The binder covers a mixed surface on the ribosomal processing cysteine protease Prp from Leptonema illini: a largely hydrophobic helix face, the neighbouring strands, a short polar loop and the C-terminal tail.

The target sequence is: MIEISLRSDSEGRLTELQATGHAGLAVKGNDILCAAVSALLENLAAGLSEVVKAAEVRRDGDELRILIRPEAATELLCGTTLLTLKRLQSQHPDRIRITIQPELS

The binder, an antibody Fv, starts as: VH: EVQLVESGGGLVQPGGSLRLSCAASGFTFSRSTLHWVRQAPGKGLEWVASIDPKDGNTYYADSVKGRFTISADTSKNTAYLQMNSLRAEDTAVYYCARETRLAGFFPYVAYWGQGTLVTVSS VL: DIQMTQSPSSLSASVGDRVTITCRASQSNDDDFAWYQQKPGKAPKLLIYSASILISGVPSRFSGSRSGTDFTLTISSLQPEDFATYYCQQIDNGRLTFGQGTKVEIK

Modelled complex:
Amino acid sequence: MIEISLRSDSEGRLTELQATGHAGLAVKGNDILCAAVSALLENLAAGLSEVVKAAEVRRDGDELRILIRPEAATELLCGTTLLTLKRLQSQHPDRIRITIQPELS
Amino acid sequence: EVQLVESGGGLVQPGGSLRLSCAASGFTFSRSTLHWVRQAPGKGLEWVASIDPKDGNTYYADSVKGRFTISADTSKNTAYLQMNSLRAEDTAVYYCARETRLAGFFPYVAYWGQGTLVTVSS
Amino acid sequence: DIQMTQSPSSLSASVGDRVTITCRASQSNDDDFAWYQQKPGKAPKLLIYSASILISGVPSRFSGSRSGTDFTLTISSLQPEDFATYYCQQIDNGRLTFGQGTKVEIK
Repeated sequence: MIEISLRSDSEGRLTELQATGHAGLAVKGNDILCAAVSALLENLAAGLSEVVKAAEVRRDGDELRILIRPEAATELLCGTTLLTLKRLQSQHPDRIRITIQPELS
Repeated sequence: EVQLVESGGGLVQPGGSLRLSCAASGFTFSRSTLHWVRQAPGKGLEWVASIDPKDGNTYYADSVKGRFTISADTSKNTAYLQMNSLRAEDTAVYYCARETRLAGFFPYVAYWGQGTLVTVSS
Repeated sequence: DIQMTQSPSSLSASVGDRVTITCRASQSNDDDFAWYQQKPGKAPKLLIYSASILISGVPSRFSGSRSGTDFTLTISSLQPEDFATYYCQQIDNGRLTFGQGTKVEIK
């Protein structure tokens, strides 16, 4: 099970992404979905931290955590990544779980 | 933290008028669409009206067009529902709810007030 | 113009049962579709939005899916706390449309 957990601020801007279970590698030829998700997440992490320079990325084993300082550029990168992840989830609902914690009162 | 507080409900006779308020806090009021959703006793949820405070666009359910007017005062972070020509079938709990977009794309309505009761009877 | 047909209107099931609630939309984009739980005397609570994204704190036994214009809420193993009324909802250009509701009773 690939787990993607999101947090947002009161404006709906992403402030954190945490992912686990995506490190099952295509090197065995049996886990193309894990490879696709890993590529999307690494592209997002690099875009946020190295290009926009508005995120901190932590990796610990199978866990990826991105702490995001939201701005227009981070929102665009996050939006396009979430769109694609959601489409993958729709095709593989038993393999990908996406959860969101919006800011609540 | 996001809060929505409805007020202005009460008992009113058919043909009467009432103005509901939704005081909002904890978010940028001018960037969010606000909705009024009502629920008659023992019945389902019915959308009533919405306003985007950024551009002033308004939308109404057919059941209330011409009788209800939604408005917003961005200086007070408050939305209003002016209800005229009230009928018994308008009796309901009226909720204020906020539409937000996750990452600018995915709309959701997660933030609801507690509701205010409007009773229309003789 | 969007019409939402939610079924069933009510159901009774035992703890541990798999429960499925369906909404058919006349026109639909899954990015604009949500599921709510409502208990008596409370405001509706968002469970799932964008057809399949789960709100944090909602038990993983809840899931949403789409096939064409048919949207499904599934509870994989019904628990006593899941008795409530469930609503589907769609956003269409500033408007909301709700399904009629499904009352879930636990035997």

Numbering runs sequentially along each chain. Binder residues carry the label VH or VL, and unlabelled residues belong to the target. All structures here are computed, and the outcomes are judged from their modelled interfaces rather than measured.

At the start, CDR-H3 lies against the helix from Cys78 to Lys86, CDR-H1 meets the loop at Ser10 and Glu11, and CDR-L2 pairs its backbone with the strand at Ile98 and Ile100. Each trial mutates the best design so far, called the working design.

In trial 1, VH Y111W seems to leave predicted affinity intact. The tyrosine, at the end of CDR-H3, hydrogen-bonds to the Glu103 backbone and rests against Glu103 and Leu104. Tryptophan gives these up and lies on Pro102, apparently an even exchange. The tyrosine stays.

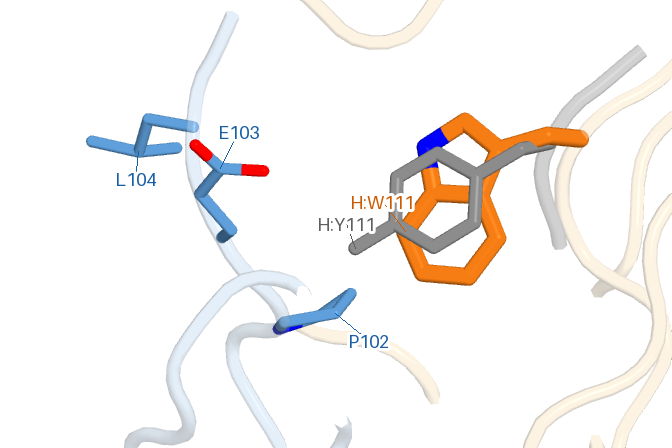
VH Y111W beside Pro102, Glu103 and Leu104, with the old side chain in gray, the new one in orange and target residues in blue. Throughout, dashed lines are the polar contacts of just the one model drawn; the description keeps to bonds found in a majority of the models.

Trial 2 combines VH T28N/F106R with VL S52Q. On this prediction, the mutations would make binding weaker. VH Phe106 covers Leu82, Leu83 and Lys86, a mostly nonpolar patch where arginine finds no lasting contact. VH Asn28 in CDR-H1 and VL Gln52 in CDR-L2 also lose their predecessors' hydrogen bonds, to Glu11 and Gln89 respectively. Any of these losses could contribute.

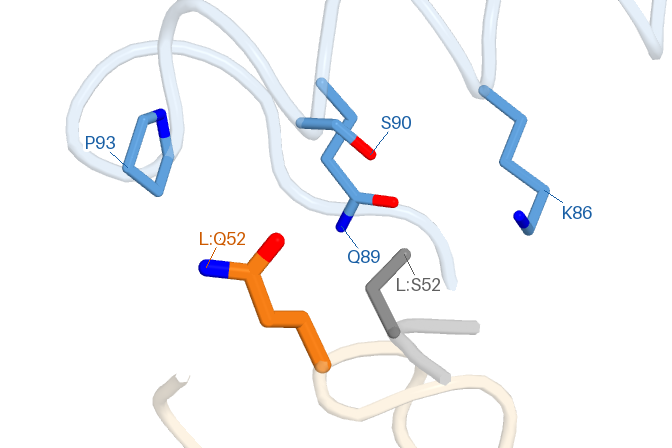
VL S52Q with Lys86, Gln89, Ser90 and Pro93.

In trial 3, VH A103P with VL D30S, compared with the working design, is predicted to reduce affinity for the target. VH Ala103 in CDR-H3 makes a backbone hydrogen bond with Gly12. Proline, which has no amide hydrogen, loses that bond and sits against Glu75 and Cys78, while VH Phe106 leaves Leu82 and Leu83. Neither residue at VL 30 engages the target, so the proline is the likelier cause.

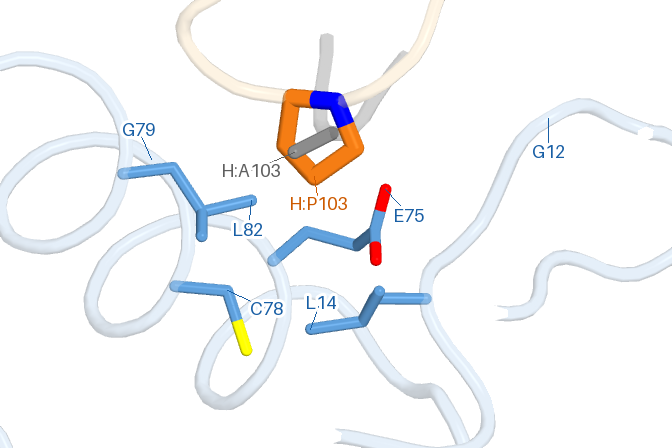
VH A103P with Gly12, Leu14, Glu75 and Cys78.

In trial 4, VH T28I/F105L seems to enhance predicted affinity. VH Ile28 keeps the backbone hydrogen bond to Glu11 and replaces threonine's side-chain bond with packing. In CDR-H3, VH Phe105 meets only Gly79, whereas leucine also reaches Leu83, suggesting that a branched side chain fits this helix face better than a flat ring. VH Ala103 slips off Leu14 and Cys78. Both mutations enter the working design.

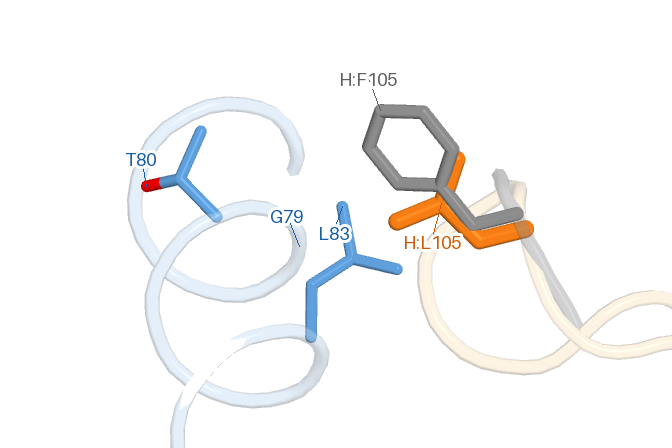
VH F105L with Gly79, Thr80 and Leu83.

Trial 5 introduces VH A110Y, which on this prediction would make binding stronger. The alanine, near the base of CDR-H3, has no stable contact, but tyrosine reaches Pro102, joining VH Tyr108 and VL Ile55. Aromatic faces stack well on proline rings, which probably accounts for the gain. Elsewhere, VH Val2 meets Ser10 and VL Ser50 stops packing against Lys86. The mutation is carried forward.

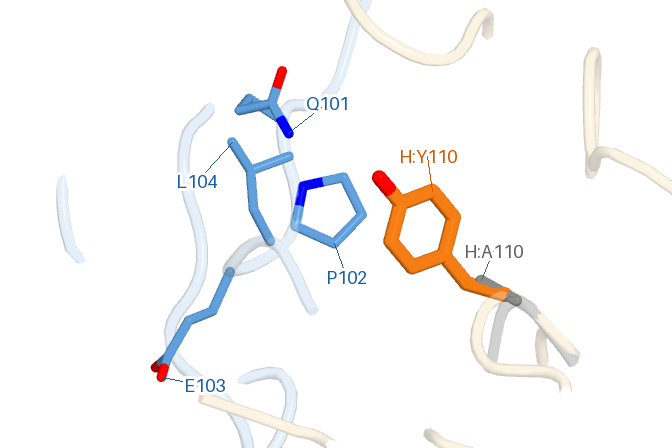
VH A110Y with Gln101, Pro102, Glu103 and Leu104.

In trial 6, VH R31S/A103P with VL S52T is predicted to reduce affinity relative to the working design. VH Ser31 in CDR-H1 hydrogen-bonds to Glu11, which arginine only grazes, and VL Thr52 bonds to Lys86 as well as Gln89. Proline spreads along the helix but again forfeits the Gly12 bond, and the salt bridge from VH Arg98 to Glu11 disappears. The losses apparently outweigh the gains.

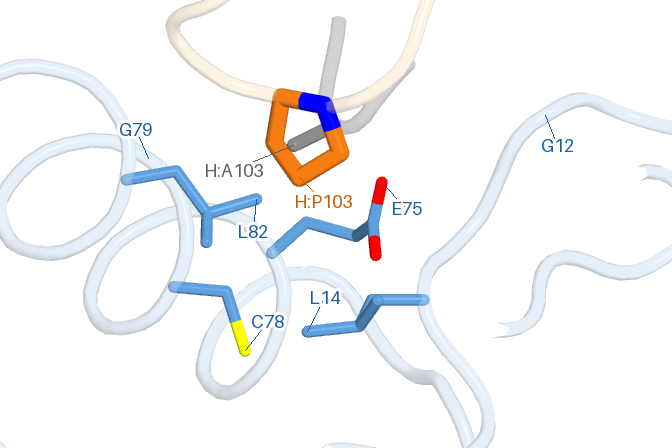
VH A103P with Gly12, Glu75, Cys78, Gly79 and Leu82.

In trial 7, VH I28T/L102F/L105Q seems to diminish computed affinity. VH Thr28 restores its side-chain bond to Glu11. In CDR-H3, VH Phe102 keeps leucine's contacts with Leu14, Leu82 and Ile100 and adds Leu6 and Ser8. The polar VH Gln105, however, loses Leu83, and VH Phe106 leaves Lys86. Poorer coverage of the helix is one plausible cost.

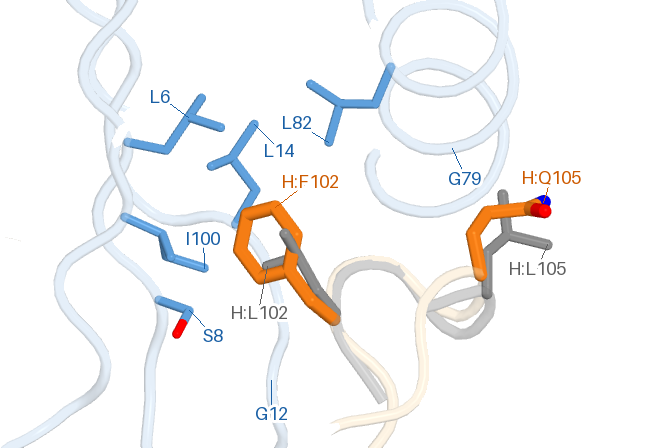
VH L102F/L105Q with Leu6, Ser8, Leu14, Gly79, Leu82 and Ile100.

Trial 8 pairs VH L102F with VL I55V. On this prediction, the pair would make binding weaker. Phenylalanine again extends to Leu6 and Ser8, while the shorter valine in CDR-L2 nearly loses touch with Pro102. Either the ring fits poorly despite its wider reach, or the packing lost at the proline matters more; the trial cannot separate the two.

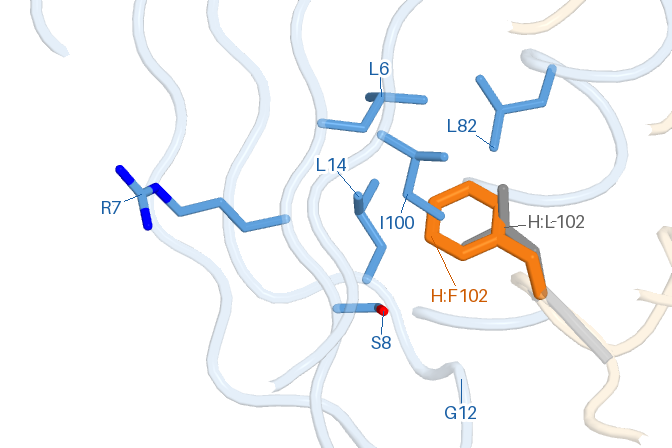
VH L102F with Leu6, Ser8, Leu14, Leu82 and Ile100.

In trial 9, VH Y108N/Y110R with VL I55K, compared with the working design, is predicted to reduce affinity greatly. The original side chains all rest on Pro102, and none of their polar replacements does. VH Arg110 finds a salt bridge to Glu103 and a hydrogen bond to the Ser10 backbone, but the binder shifts and loses other contacts at Ser10 and Ser105. Charge pairing appears a poor substitute for enclosing the proline.

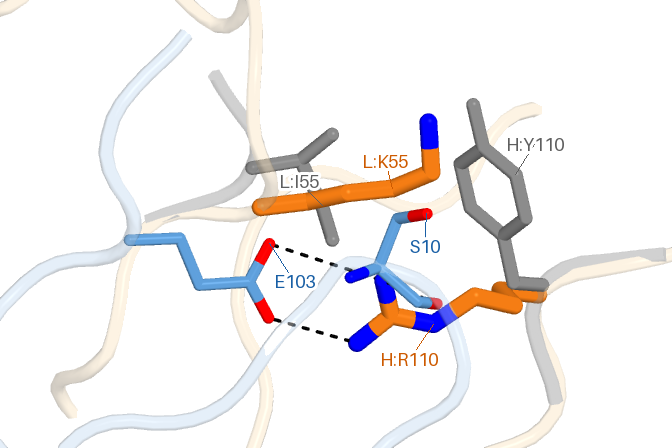
VH Y110R and VL I55K with Ser10 and Glu103, the old binder superposed on the new pose.

In trial 10, VL I91T seems to leave modelled affinity intact. This CDR-L3 position makes no persistent contact with the target as either residue, so its polarity probably matters little. The working design is unchanged.

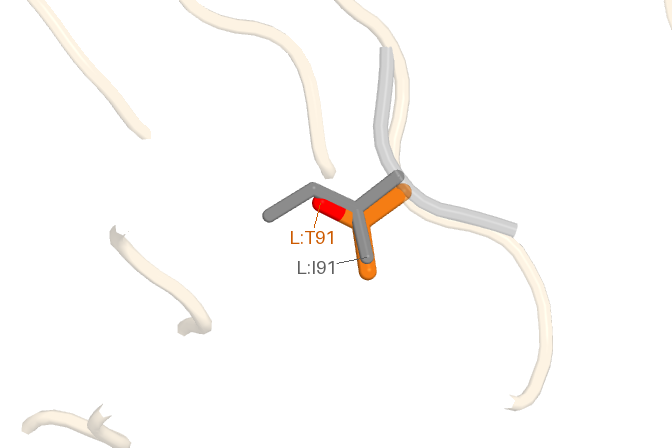
VL I91T, with no target residue near enough to draw.

Trial 11 makes VH F27G/L105F, which on this prediction would weaken binding. Returning phenylalanine to VH 105 gives up Leu83. VH Phe27 hardly contacts the target, yet this variant loses the neighbouring backbone bonds to Ser10 and Glu11, along with the VH Arg98 salt bridge. The ring may brace CDR-H1 in a shape that flexible glycine cannot hold.

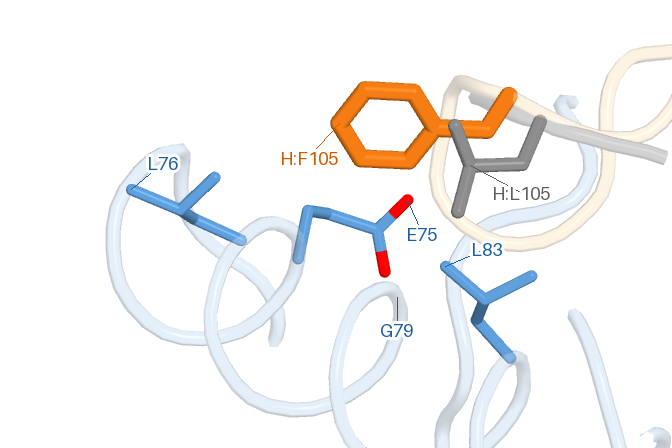
VH L105F with Glu75, Leu76, Gly79 and Leu83.

In trial 12, VH F106M/Y111F with VL S52N is predicted to reduce affinity for the target. Methionine covers the same helix residues as phenylalanine, and VL Asn52 adds hydrogen bonds at Gln89 and Ser90. VH Phe111, lacking the hydroxyl, loses the bond to the Glu103 backbone and most of its contact with the tail. That is the most visible cost, though it is not isolated.

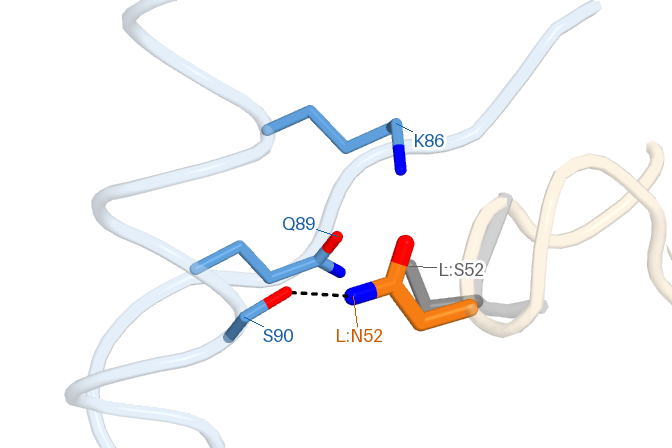
VL S52N with Lys86, Gln89 and Ser90.

In trial 13, VH F106G with VL Y49T/I55R seems to diminish predicted affinity. Glycine has no side chain to lay across Leu82, Leu83 and Lys86. Threonine scarcely reaches Ile100, on which the framework residue VL Tyr49 rests, and VL Arg55 abandons Pro102. The binder shifts, plausibly because nonpolar packing is removed from helix and strand together.

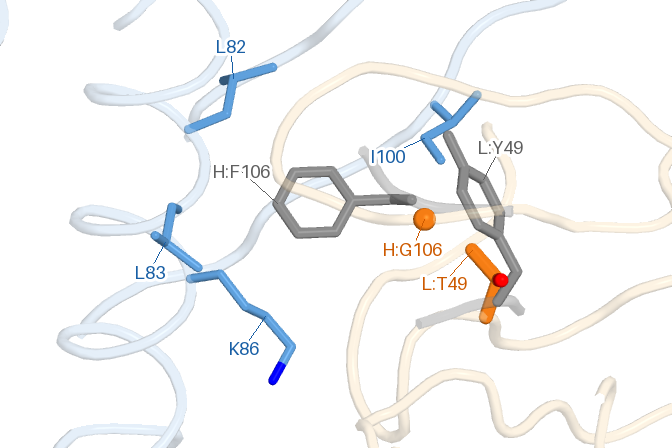
VH F106G and VL Y49T with Leu82, Leu83, Lys86 and Ile100.

Trial 14 combines VH I28Y/T100Q with VL S52V. On this prediction, they would make binding weaker. VH Tyr28 keeps isoleucine's contacts with Glu11, and VH Gln100 in CDR-H3 gains a hydrogen bond to the Ser10 backbone. VL Val52 touches Lys86 and Gln89 but cannot make serine's hydrogen bond to Gln89. The missing hydroxyl may matter, although the contacts do not clearly explain the result.

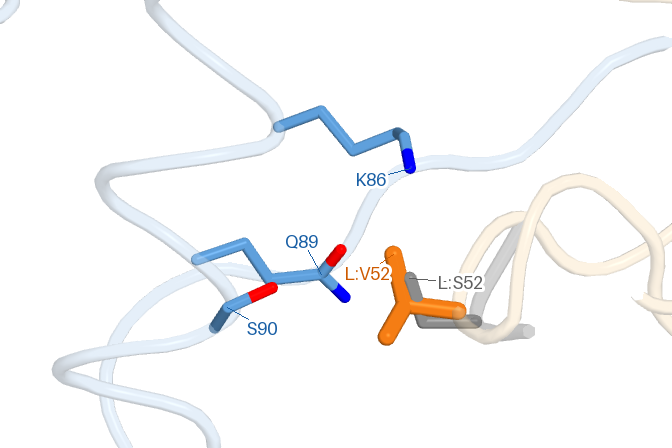
VL S52V with Lys86, Gln89 and Ser90.

In trial 15, VH L102R with VL I53V, compared with the working design, is predicted to reduce affinity sharply. Arginine keeps Ile100 but leaves Leu14 and Leu82 to bond with the Asp9 backbone, as might be expected of a charge avoiding a hydrophobic site. In CDR-L2, valine touches Pro102 in place of isoleucine's Lys86, Ile98 and Ile100. CDR-H1 also loses its backbone bonds to the target loop.

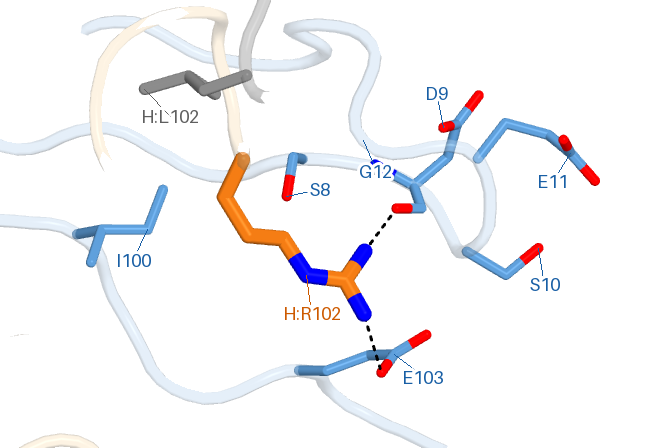
VH L102R with Asp9, Ser10, Glu11 and Ile100.

In trial 16, VH A103P/F106P with VL S52T seems to leave computed affinity intact. VH Pro103 trades the Gly12 bond for helix contacts, VH Pro106 loses phenylalanine's hold on the helix, and VL Thr52 adds its bond to Lys86. VH Leu105 moves onto Leu82 and Lys86 and may partly stand in for the ring, but the contacts do not fully explain such tolerance. None of the mutations is kept.

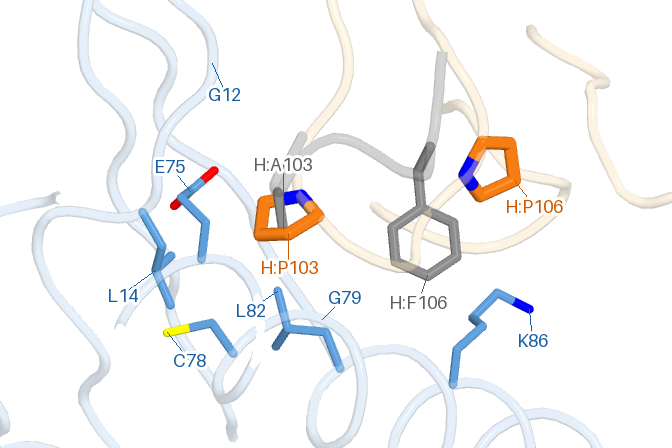
VH A103P/F106P with Gly12, Glu75, Cys78, Gly79, Leu82 and Lys86.

Trial 17 combines VH R31S/A103L with VL S52T. On this prediction, they would make binding stronger. VH Leu103 keeps the backbone bond with Gly12 and settles among Leu14, Glu75, Cys78, Gly79 and Leu82, taking over Leu14 and Leu82 from VH Leu102. VH Ser31 bonds to Glu11, and VL Thr52 to Lys86 and Gln89. Trial 6 differs only in having proline at VH 103, so leucine accounts for the contrast, probably by offering packing without sacrificing the backbone bond. All three mutations are carried forward.

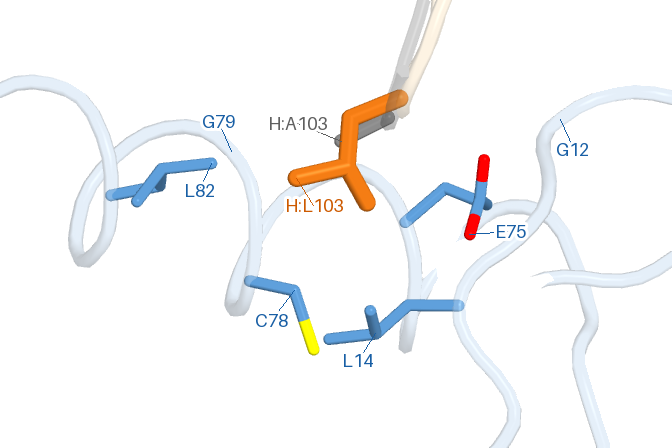
VH A103L with Gly12, Leu14, Glu75, Cys78, Gly79 and Leu82.

In trial 18, VH I28T with VL T52S is predicted to preserve affinity for the target. VH Thr28 exchanges packing against Glu11 for a hydrogen bond, and VL Ser52 keeps Gln89 while releasing Lys86. Both are returns to starting residues, which suggests that the gains in trials 4 and 17 owe more to the other mutations. The working design stands.

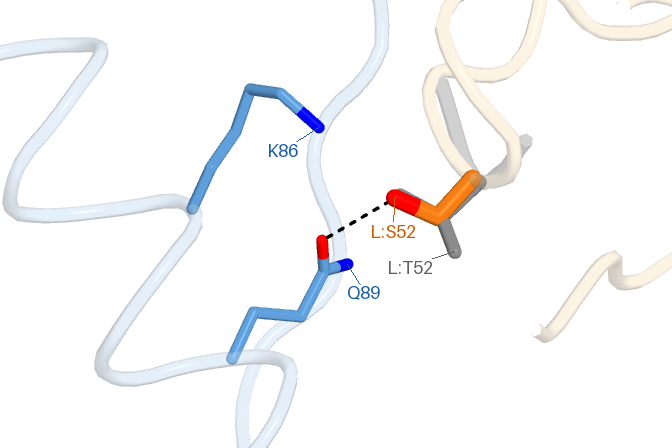
VL T52S with Lys86 and Gln89.

The best design overall comes from trial 17. It carries VH T28I/R31S/A103L/F105L/A110Y and VL S52T, has a confidently modelled interface, and is predicted to bind far more strongly than the starting design.

Its sequence is: VH: EVQLVESGGGLVQPGGSLRLSCAASGFIFSSSTLHWVRQAPGKGLEWVASIDPKDGNTYYADSVKGRFTISADTSKNTAYLQMNSLRAEDTAVYYCARETRLLGLFPYVYYWGQGTLVTVSS VL: DIQMTQSPSSLSASVGDRVTITCRASQSNDDDFAWYQQKPGKAPKLLIYSATILISGVPSRFSGSRSGTDFTLTISSLQPEDFATYYCQQIDNGRLTFGQGTKVEIK

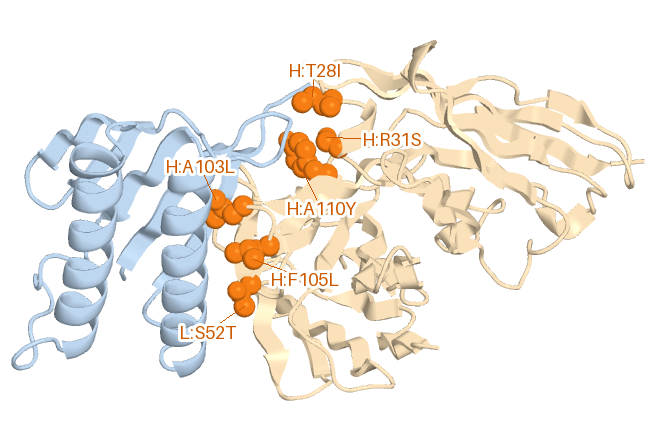
The final complex, with the target in pale blue, the binder in pale orange and the side chains that differ from the start as orange spheres.

Against this target, the predictions favor hydrophobic coverage of the helix face and of Pro102. At the helix, they prefer leucine at VH 103, which fills the space beside Leu14 while bonding to Gly12, and probably leucine at VH 105, which reaches Leu83. VH Leu102 and VH Phe106 complete this patch, although the phenylalanine is dispensable in one combination. Around Pro102, they favor aromatic rings at VH 108 and VH 110 and isoleucine at VL 55, with VH Tyr110 the only gain shown by a single mutation.

The favored designs also pair the CDR-L2 backbone with Ile98 and Ile100, and cover that strand with VL Tyr49 and VL Ile53. At the polar rim, CDR-H1 and VH Arg98 hold Ser10 and Glu11, VL Asp31 pairs with Lys86, and a small hydroxyl residue at VL 52 meets Gln89. Isoleucine or threonine serves at VH 28, and tyrosine or tryptophan at VH 111.

The largest predicted losses come from combinations that put charged or polar side chains at VH 102 or around Pro102. Phenylalanine at VH 102 or VH 111, glycine at VH 27 and valine in CDR-L2 appear only in combinations predicted to bind more weakly, and proline at VH 103 never accompanies a gain. Added contacts appear most useful when the existing backbone hydrogen bonds and nonpolar cover survive.